Biochemist: How does a small protein grip a mostly helical surface where threonines and small nonpolar residues lie among charged groups, all competing with water for polar partners? That is the problem posed by this HEPN AbiU2-like domain-containing protein from Alphaproteobacteria.

The target: MARIRMLGDEELLSAHQRVGMIINAGSRLEEAVAYLQWQLTAFSWDKDNPQATASDRQLALRTERANWDKYAHLNDRLRLTTKAFDAQHVANVVSTDRKLKTLRSQWNTLSERARKLGEKRNLIGHTFLTWSSGKVFREIGRPWSERVEVSEKDDNDQISEIGALTTEIALYTTELGTLLPFSDDDQIITTV

The starting minibinder: MKVTIELIFFMKNKEYIVTLEFDADDSKELYESIKKEVKRIRDLLANNDDDSLNDEFLSDVALFLYKVFREIKRIFKKRKK

A model of the two together, with the target as the first chain:
Amino acid sequence: MARIRMLGDEELLSAHQRVGMIINAGSRLEEAVAYLQWQLTAFSWDKDNPQATASDRQLALRTERANWDKYAHLNDRLRLTTKAFDAQHVANVVSTDRKLKTLRSQWNTLSERARKLGEKRNLIGHTFLTWSSGKVFREIGRPWSERVEVSEKDDNDQISEIGALTTEIALYTTELGTLLPFSDDDQIITTV
Amino acid sequence: MKVTIELIFFMKNKEYIVTLEFDADDSKELYESIKKEVKRIRDLLANNDDDSLNDEFLSDVALFLYKVFREIKRIFKKRKK
């Protein structure tokens, strides 16, 4: 474990640790959205390929996922997830099921929360920390005409908000998985 | 069907041993059990007085349990054969 010896090093070290926690929390949020995206994608694929073998299904979906995961940022995933919800086969089932209509509507709220938290996380990733006059600052933007004092409370609140949303999306995706009429839904995305 | 998972972790120098038991015959019952267990773990961690650490760990648990949900659904399919 690395140690940094600086004046006021405990506060500065703690601030660096919280940046790492925010970045890591954002990655978990991306993972939660990815599970949802590919659950919806797998449902539509099954409807388009009703006679495909389990082997063909696994290969096709893993190949498609690998191609998109290479380029996808959180905002792209959110857009693609919404598109997957609105695709013909999912939309048809949603239009006839009251619980699925509720879940589709809830996705609008979850998606907007994820977008905002992702933007906050991304801003932190483009800044750096400085120590000045016994305080920790976050240097942001162009030539530093303004900087922001770091708040432990604000950082911890951000970590908590991202984690809570990730939990909500994971449980949401689990519930959605009980409602989508998959023919063989557990074999598509069991490994990656 | 019954599935038992033992979670062993350390948080704030305290060891937690949490046994998750899912006794479900379909995916709907399984989801309700998972939701209940996530809430139980949240309540267990409430005494830590560190909401950010608790929420981070709980998100790991929820993501893990979604993966468990997928695997158990595969077993439900096999038992219908």
């Amino acid at each position: 474990m690395a140690r940094i010896r600086m004046l006021g090093d405990e506060e500065l070290l703690s601030a660096h640790q919280r940046v790492g926690m925010i970045i890591n929390a954002g990655s978990r949020l991306e993972e939660a959205v990815a599970y949802l995206q590919w659950q919806l994608t797998a449902f539509s694929w099954d409807k388009d390929n009703p006679q495909a073998t389990a082997s063909d299904r696994q290969l096709a979906l893993r190949t498609e996922r690998a191609n998109w995961d290479k380029y996808a940022h959180l905002n792209d995933r959110l857009r693609l997830t919404t598109k997957a919800f609105d695709a013909q086969h999912v939309a048809n089932v949603v239009s006839t099921d009251r619980k699925l209509k509720t879940l589709r509507s809830q996705w609008n709220t979850l998606s907007e929360r994820a977008r905002k938290l992702g933007e906050k996380r991304n801003l932190i990733g483009h800044t750096f920390l400085t120590w000045s006059s016994g305080k920790v600052f976050r240097e942001i933007g162009r030539p530093w005409s303004e900087r922001v004092e770091v708040s432990e409370k604000d950082d911890n609140d951000q970590i908590s908000e991202i984690g809570a949303l990730t939990t909500e999306i994971a449980l949401y995706t689990t519930e959605l998985g009980t409602l989508l009429p998959f023919s063989d839904d557990d074999q598509i995305i069991t490994t990656v | 069907m019954k599935v038992t998972i033992e979670l062993i972790f350390f948080m704030k120098n305290k060891e937690y041993i949490v046994t998750l038991e899912f006794d479900a015959d379909d995916s709907k019952e399984l989801y309700e059990s998972i939701k209940k267990e996530v809430k139980r773990i949240r309540d267990l961690l409430a005494n830590n007085d560190d909401d950010s650490l608790n929420d981070e760990f709980l998100s790991d648990v929820a993501l893990f349990l979604y993966k468990v949900f997928r695997e158990i659904k595969r077993i439900f399919k096999k038992r219908k054969k």

Structural biologist: The binder lays its second helix along the site, with its first helix alongside. Every structure here is computed, and each verdict on binding is a prediction from the modelled interface, not a measurement. We compare each design with the parent, the best so far.

Biochemist: Take S59T with Y66W. Binder S59 lies against target G163 and T166, with a backbone hydrogen bond to T167. Y66 meets target Y35, T173 and T174 and hydrogen-bonds to Q39.

Structural biologist: The modelled interface deteriorates sharply, leaving no reliable pose. Threonine may crowd a tight spot, and tryptophan lacks tyrosine's hydroxyl, but either could be responsible.

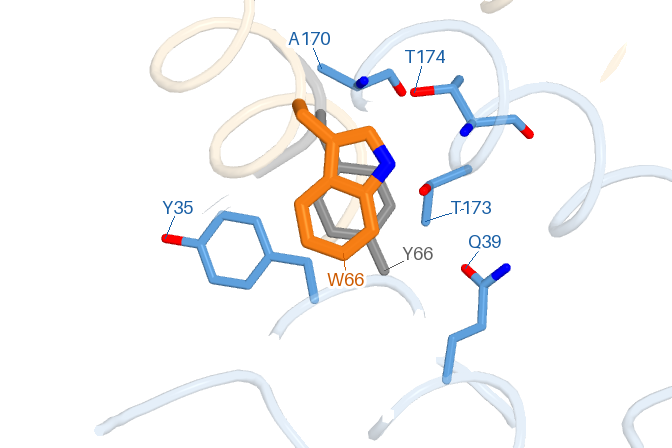
Y66W, laid onto the parent's pose, by target Y35, Q39 and T174, with the old side chain gray, the new orange and target residues blue. The close-ups each come from a single predicted structure, whose polar contacts are dashed; a bond that most other predictions lack is treated as absent in the text.

Biochemist: What about E32K and K73R? E32 has no steady contact, while K73 hydrogen-bonds to the backbone of target G177.

Structural biologist: The predicted effect is positive, and this becomes the parent. R73 keeps that bond, K32 has no steady partner, and binder K28 gains contact with target T178. Arginine offers more hydrogen-bond donors, though the charge reversal at 32 might matter too.

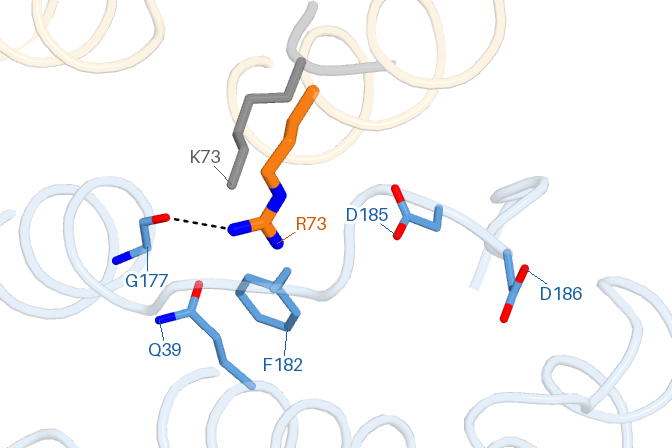
K73R near target G177, F182 and D186.

Biochemist: Now Y31F, S52A and E56T. Y31 touches target T174, E175 and T178, hydrogen-bonding to E175. S52 meets target N156 and I159, and E56 forms a salt bridge with target R28.

Structural biologist: Together they are predicted to strengthen binding, and all three carry forward. F31 and A52 keep their neighbours, although the E175 hydrogen bond goes. T56 only grazes R28 and I159, and binder L63 loses R28. Perhaps burying fewer polar groups outweighs the lost bonds.

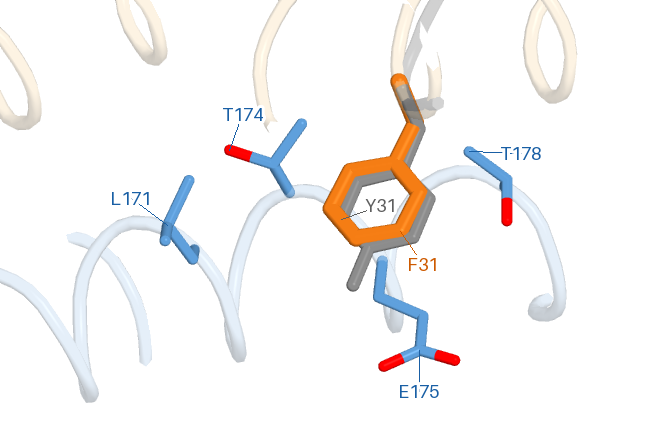
Y31F beside target T174, E175 and T178.

Biochemist: And K12R with R74K? K12 is in a loop without steady target contact, and R74 brushes target T190.

Structural biologist: The pair is predicted to be tolerated, with no clear gain, so the parent stays. Neither new residue has a steady contact, and both keep their charge.

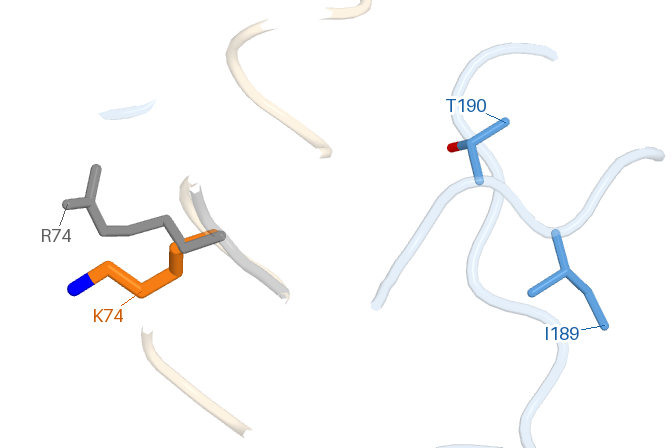
R74K near target I189 and T190.

Biochemist: Consider L58Q, L63I and F69Q. On the target, L58 touches T167; L63 meets A32, Y35 and T166; and F69 covers T174, G177 and T178.

Structural biologist: This design is far less likely to bind, by the model, which cannot place it with confidence. Two nonpolar contacts turn polar and a third changes shape, any of which could spoil the fit.

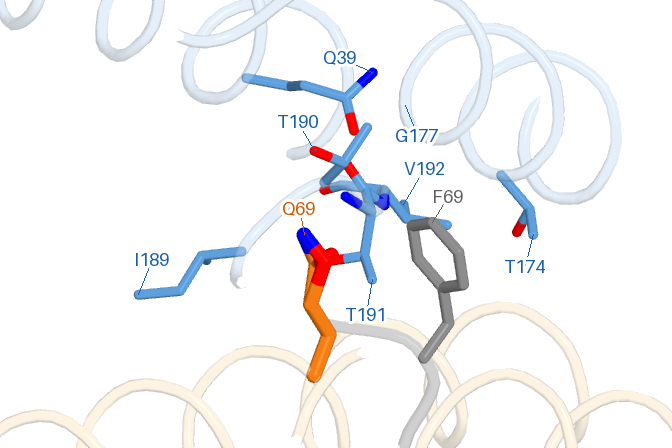
F69Q near target T174, G177 and T190.

Biochemist: What of F57I and E71I? Neither original residue steadily touches the target.

Structural biologist: They are predicted to be very damaging. Neither isoleucine makes steady contact, yet the pose shifts. Binder F31 loses target T174 and E175, and K28 loses T178, while V38 gains T174, and I41 and R42 reach L171. An altered binder fold might explain it, but the mutated residues' target contacts don't.

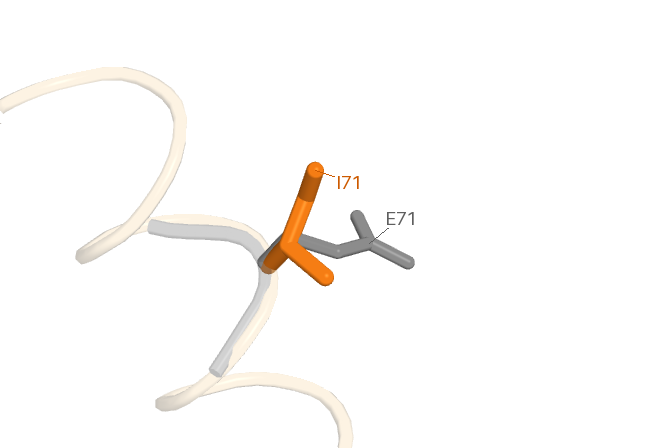
E71I, with no target residue close enough to draw.

Biochemist: Try S59H and K81R. S59 sits against target G163, T166 and T167, and K81 skims D186.

Structural biologist: Predicted binding weakens greatly, and no dependable pose emerges. I suspect the histidine ring is too large where the helices approach so closely, though it isn't tested alone.

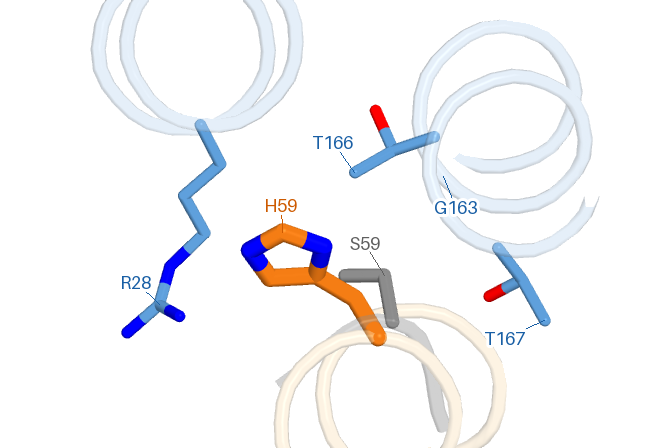
S59H by target G163, T166 and T167.

Biochemist: Suppose K12R comes with D51K. K12 has no steady partner, and D51 lightly touches target S160.

Structural biologist: The predicted effect is neutral, and the parent is kept. R12 stays unengaged, K51 still grazes S160, and binder D55 loses contact with target G163. Position 51 seems peripheral enough to accept either charge.

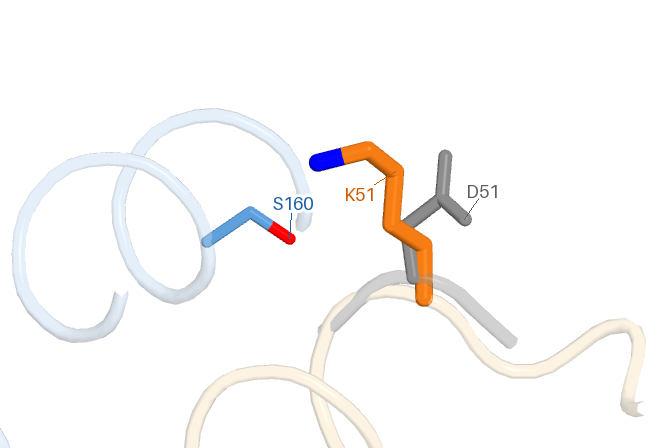
D51K near target S160.

Biochemist: How about A62E and K77I? A62 rests against target T167, and K77 brushes S183, D184 and D186.

Structural biologist: The predicted effect is strongly negative, without a trustworthy pose. Glutamate may force a charge into alanine's small space, while isoleucine removes a positive charge near two target aspartates.

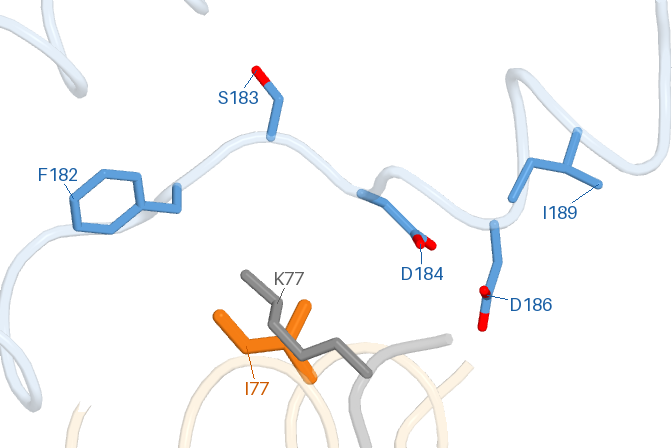
K77I near target S183, D184 and D186.

Biochemist: Then S59N with Y66S? S59 adjoins target G163, T166 and T167, and Y66 contacts Y35, Q39, T173 and T174.

Structural biologist: The modelled interface deteriorates severely, and the placement is uncertain. Asparagine adds bulk at 59, and serine gives up the ring at 66. Both larger and smaller replacements for Y66 fare poorly, but always alongside a mutation at 59.

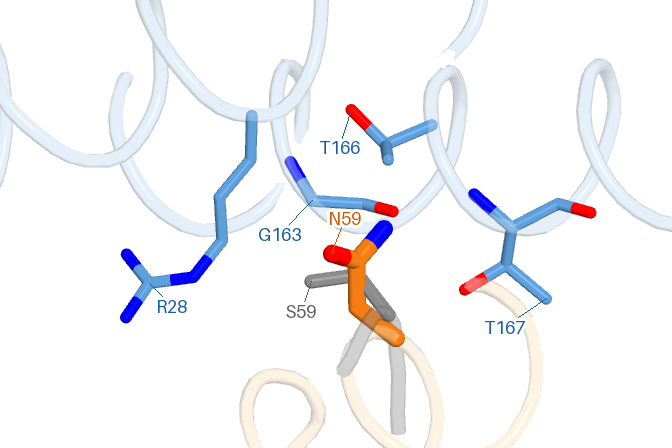
S59N, laid onto the parent's pose, by target G163, T166 and T167.

Biochemist: What happens with L58F, A62I and R70H? L58 and A62 both touch target T167. R70 meets target T191 and lies near the like-charged R65.

Structural biologist: By the model, binding becomes much less likely, and no pose is convincing. Enlarging both residues at T167 could push the helices apart, outweighing any relief of repulsion at 70.

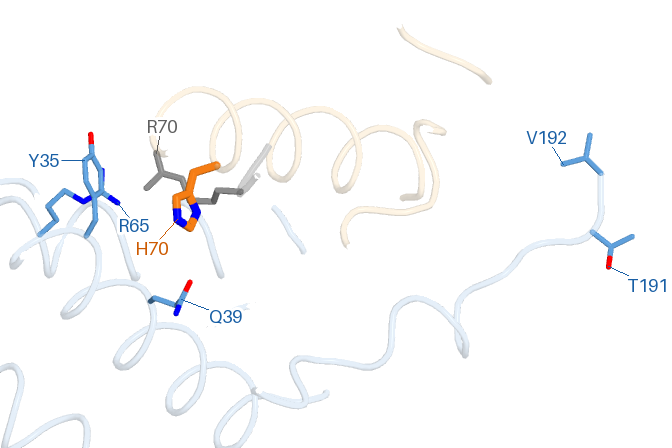
R70H near target R65, T191 and V192.

Biochemist: And L63F with F69E? L63 lies against target A32, Y35 and T166, and F69 against T174, G177 and T178.

Structural biologist: That pair is predicted to weaken binding drastically, with no reliable arrangement. A ring may not fit at 63, and glutamate at 69 would be costly to strip of water.

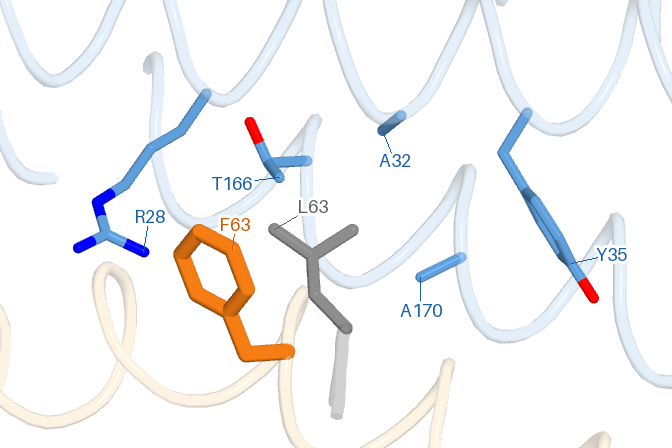
L63F among target A32, Y35 and T166.

Biochemist: Take K35R, D51I and S59N. Binder K35 skims target L171, D51 skims S160, and S59 meets G163, T166 and T167.

Structural biologist: The combination is predicted to be highly damaging, and the model settles on no pose. Every replacement for S59 so far is larger and accompanies this result, suggesting limited room opposite the glycine.

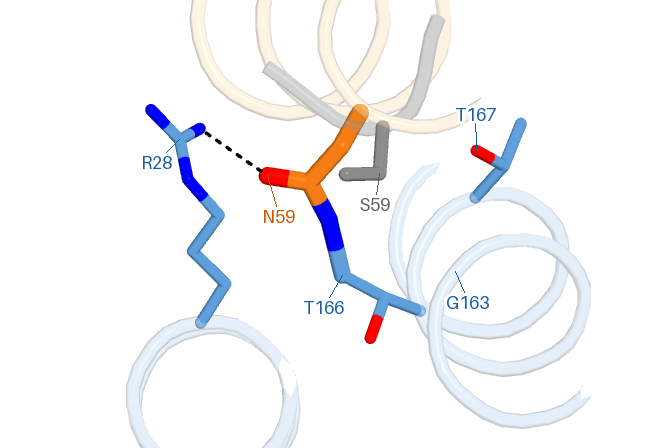
S59N against target G163, T166 and T167.

Biochemist: What about F69T and R70K? F69 spans target T174, G177 and T178, while R70 touches T191 near R65.

Structural biologist: The predicted effect is negative. T69 only grazes T174, K70 contacts T190 instead, and binder K28 loses T178. Threonine probably covers too little of the ring's patch.

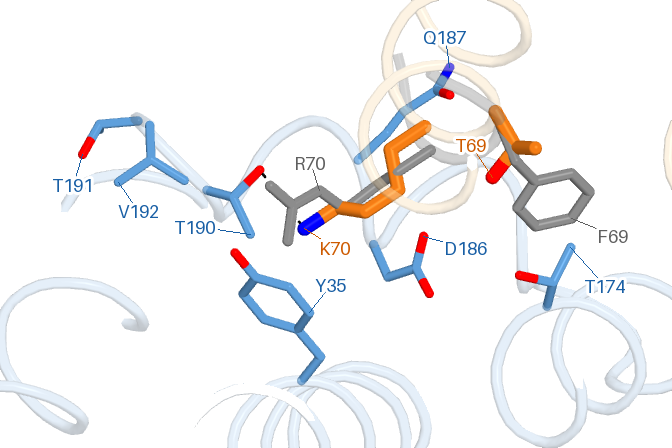
R70K and F69T near target T174, T190 and T191.

Biochemist: Consider F31Y, D55Q and R73Q. F31 meets target T174, E175 and T178. D55 hydrogen-bonds to target S160 and touches G163. R73 bonds to the G177 backbone and leans on F182.

Structural biologist: The modelled interface deteriorates. Y31 retains only T178, Q55 touches S160 without the hydrogen bond, and Q73 just brushes G177. Binder A52 gains a backbone hydrogen bond to S160, apparently too little compensation.

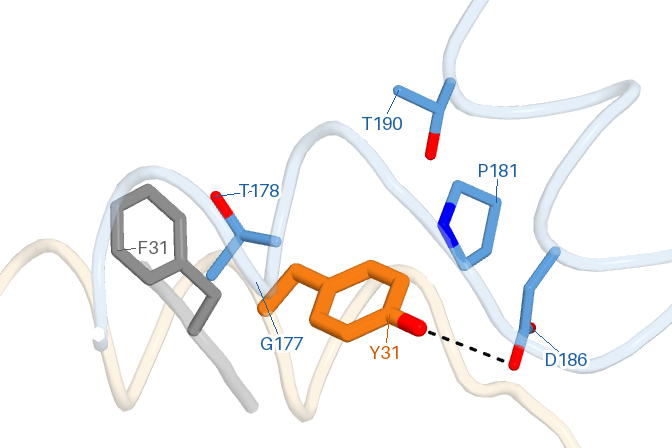
F31Y, with the old binder laid onto the new pose, near target G177 and T178.

Biochemist: And K28D, F69M and K77I? Binder K28 touches target T178 near the like-charged K99. F69 covers T174, G177 and T178, and K77 skims S183, D184 and D186.

Structural biologist: This design is far less likely to bind, by the model. D28 scarcely reaches T178, M69 keeps only T174, and I77 has no steady contact, although binder K67 gains a hydrogen bond to target Y35. Nonpolar character alone may not replace a broad ring.

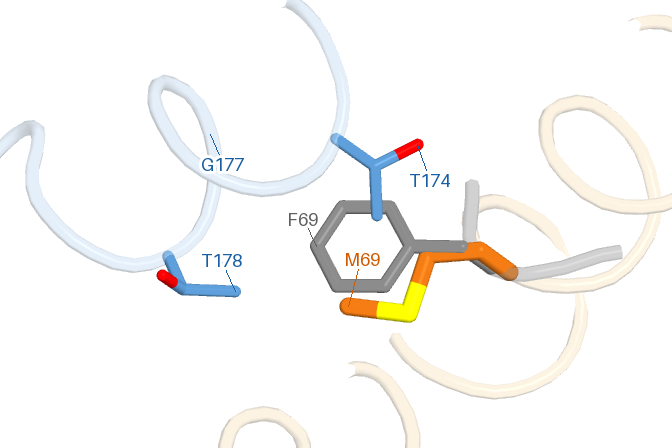
F69M by target T174, G177 and T178.

Biochemist: Which design comes out best overall?

Structural biologist: The one carrying Y31F, E32K, S52A, E56T and K73R. It is much more likely to bind than the start, by the model, and its predicted interface is confident.

Its sequence: MKVTIELIFFMKNKEYIVTLEFDADDSKELFKSIKKEVKRIRDLLANNDDDALNDTFLSDVALFLYKVFREIRRIFKKRKK

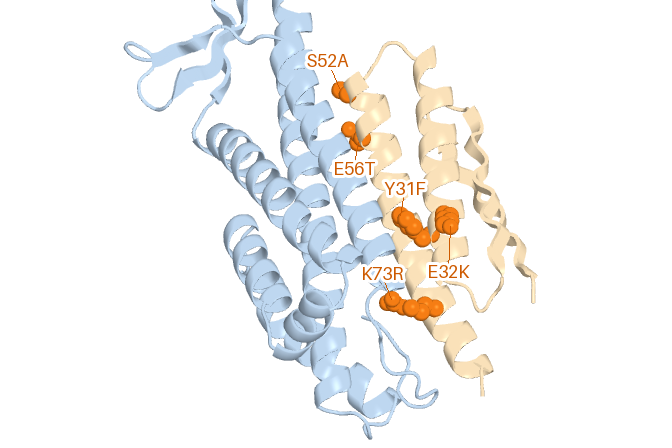
The final complex, target pale blue and binder pale orange, with side chains that differ from the start as orange spheres.

Biochemist: So what does this target want?

Structural biologist: No mutation is tested alone, so these are inferences. The predictions favor small binder residues at 59 and 62, facing target G163 to T167, flanked by leucines at 58 and 63. They favor aromatic rings at 31, 66 and 69 around target T174, with Y66 bonding to Q39. Around these, binder A52 meets target I159, D55 bonds to S160, R73 bonds to G177, and D60 and K80 form salt bridges with R28 and D184. Positions 12, 51 and 74 appear forgiving. The predictions argue against extra bulk at 59 or 62, losing the ring at 69, and assuming that residues without target contacts, such as F57 and E71, are free to change.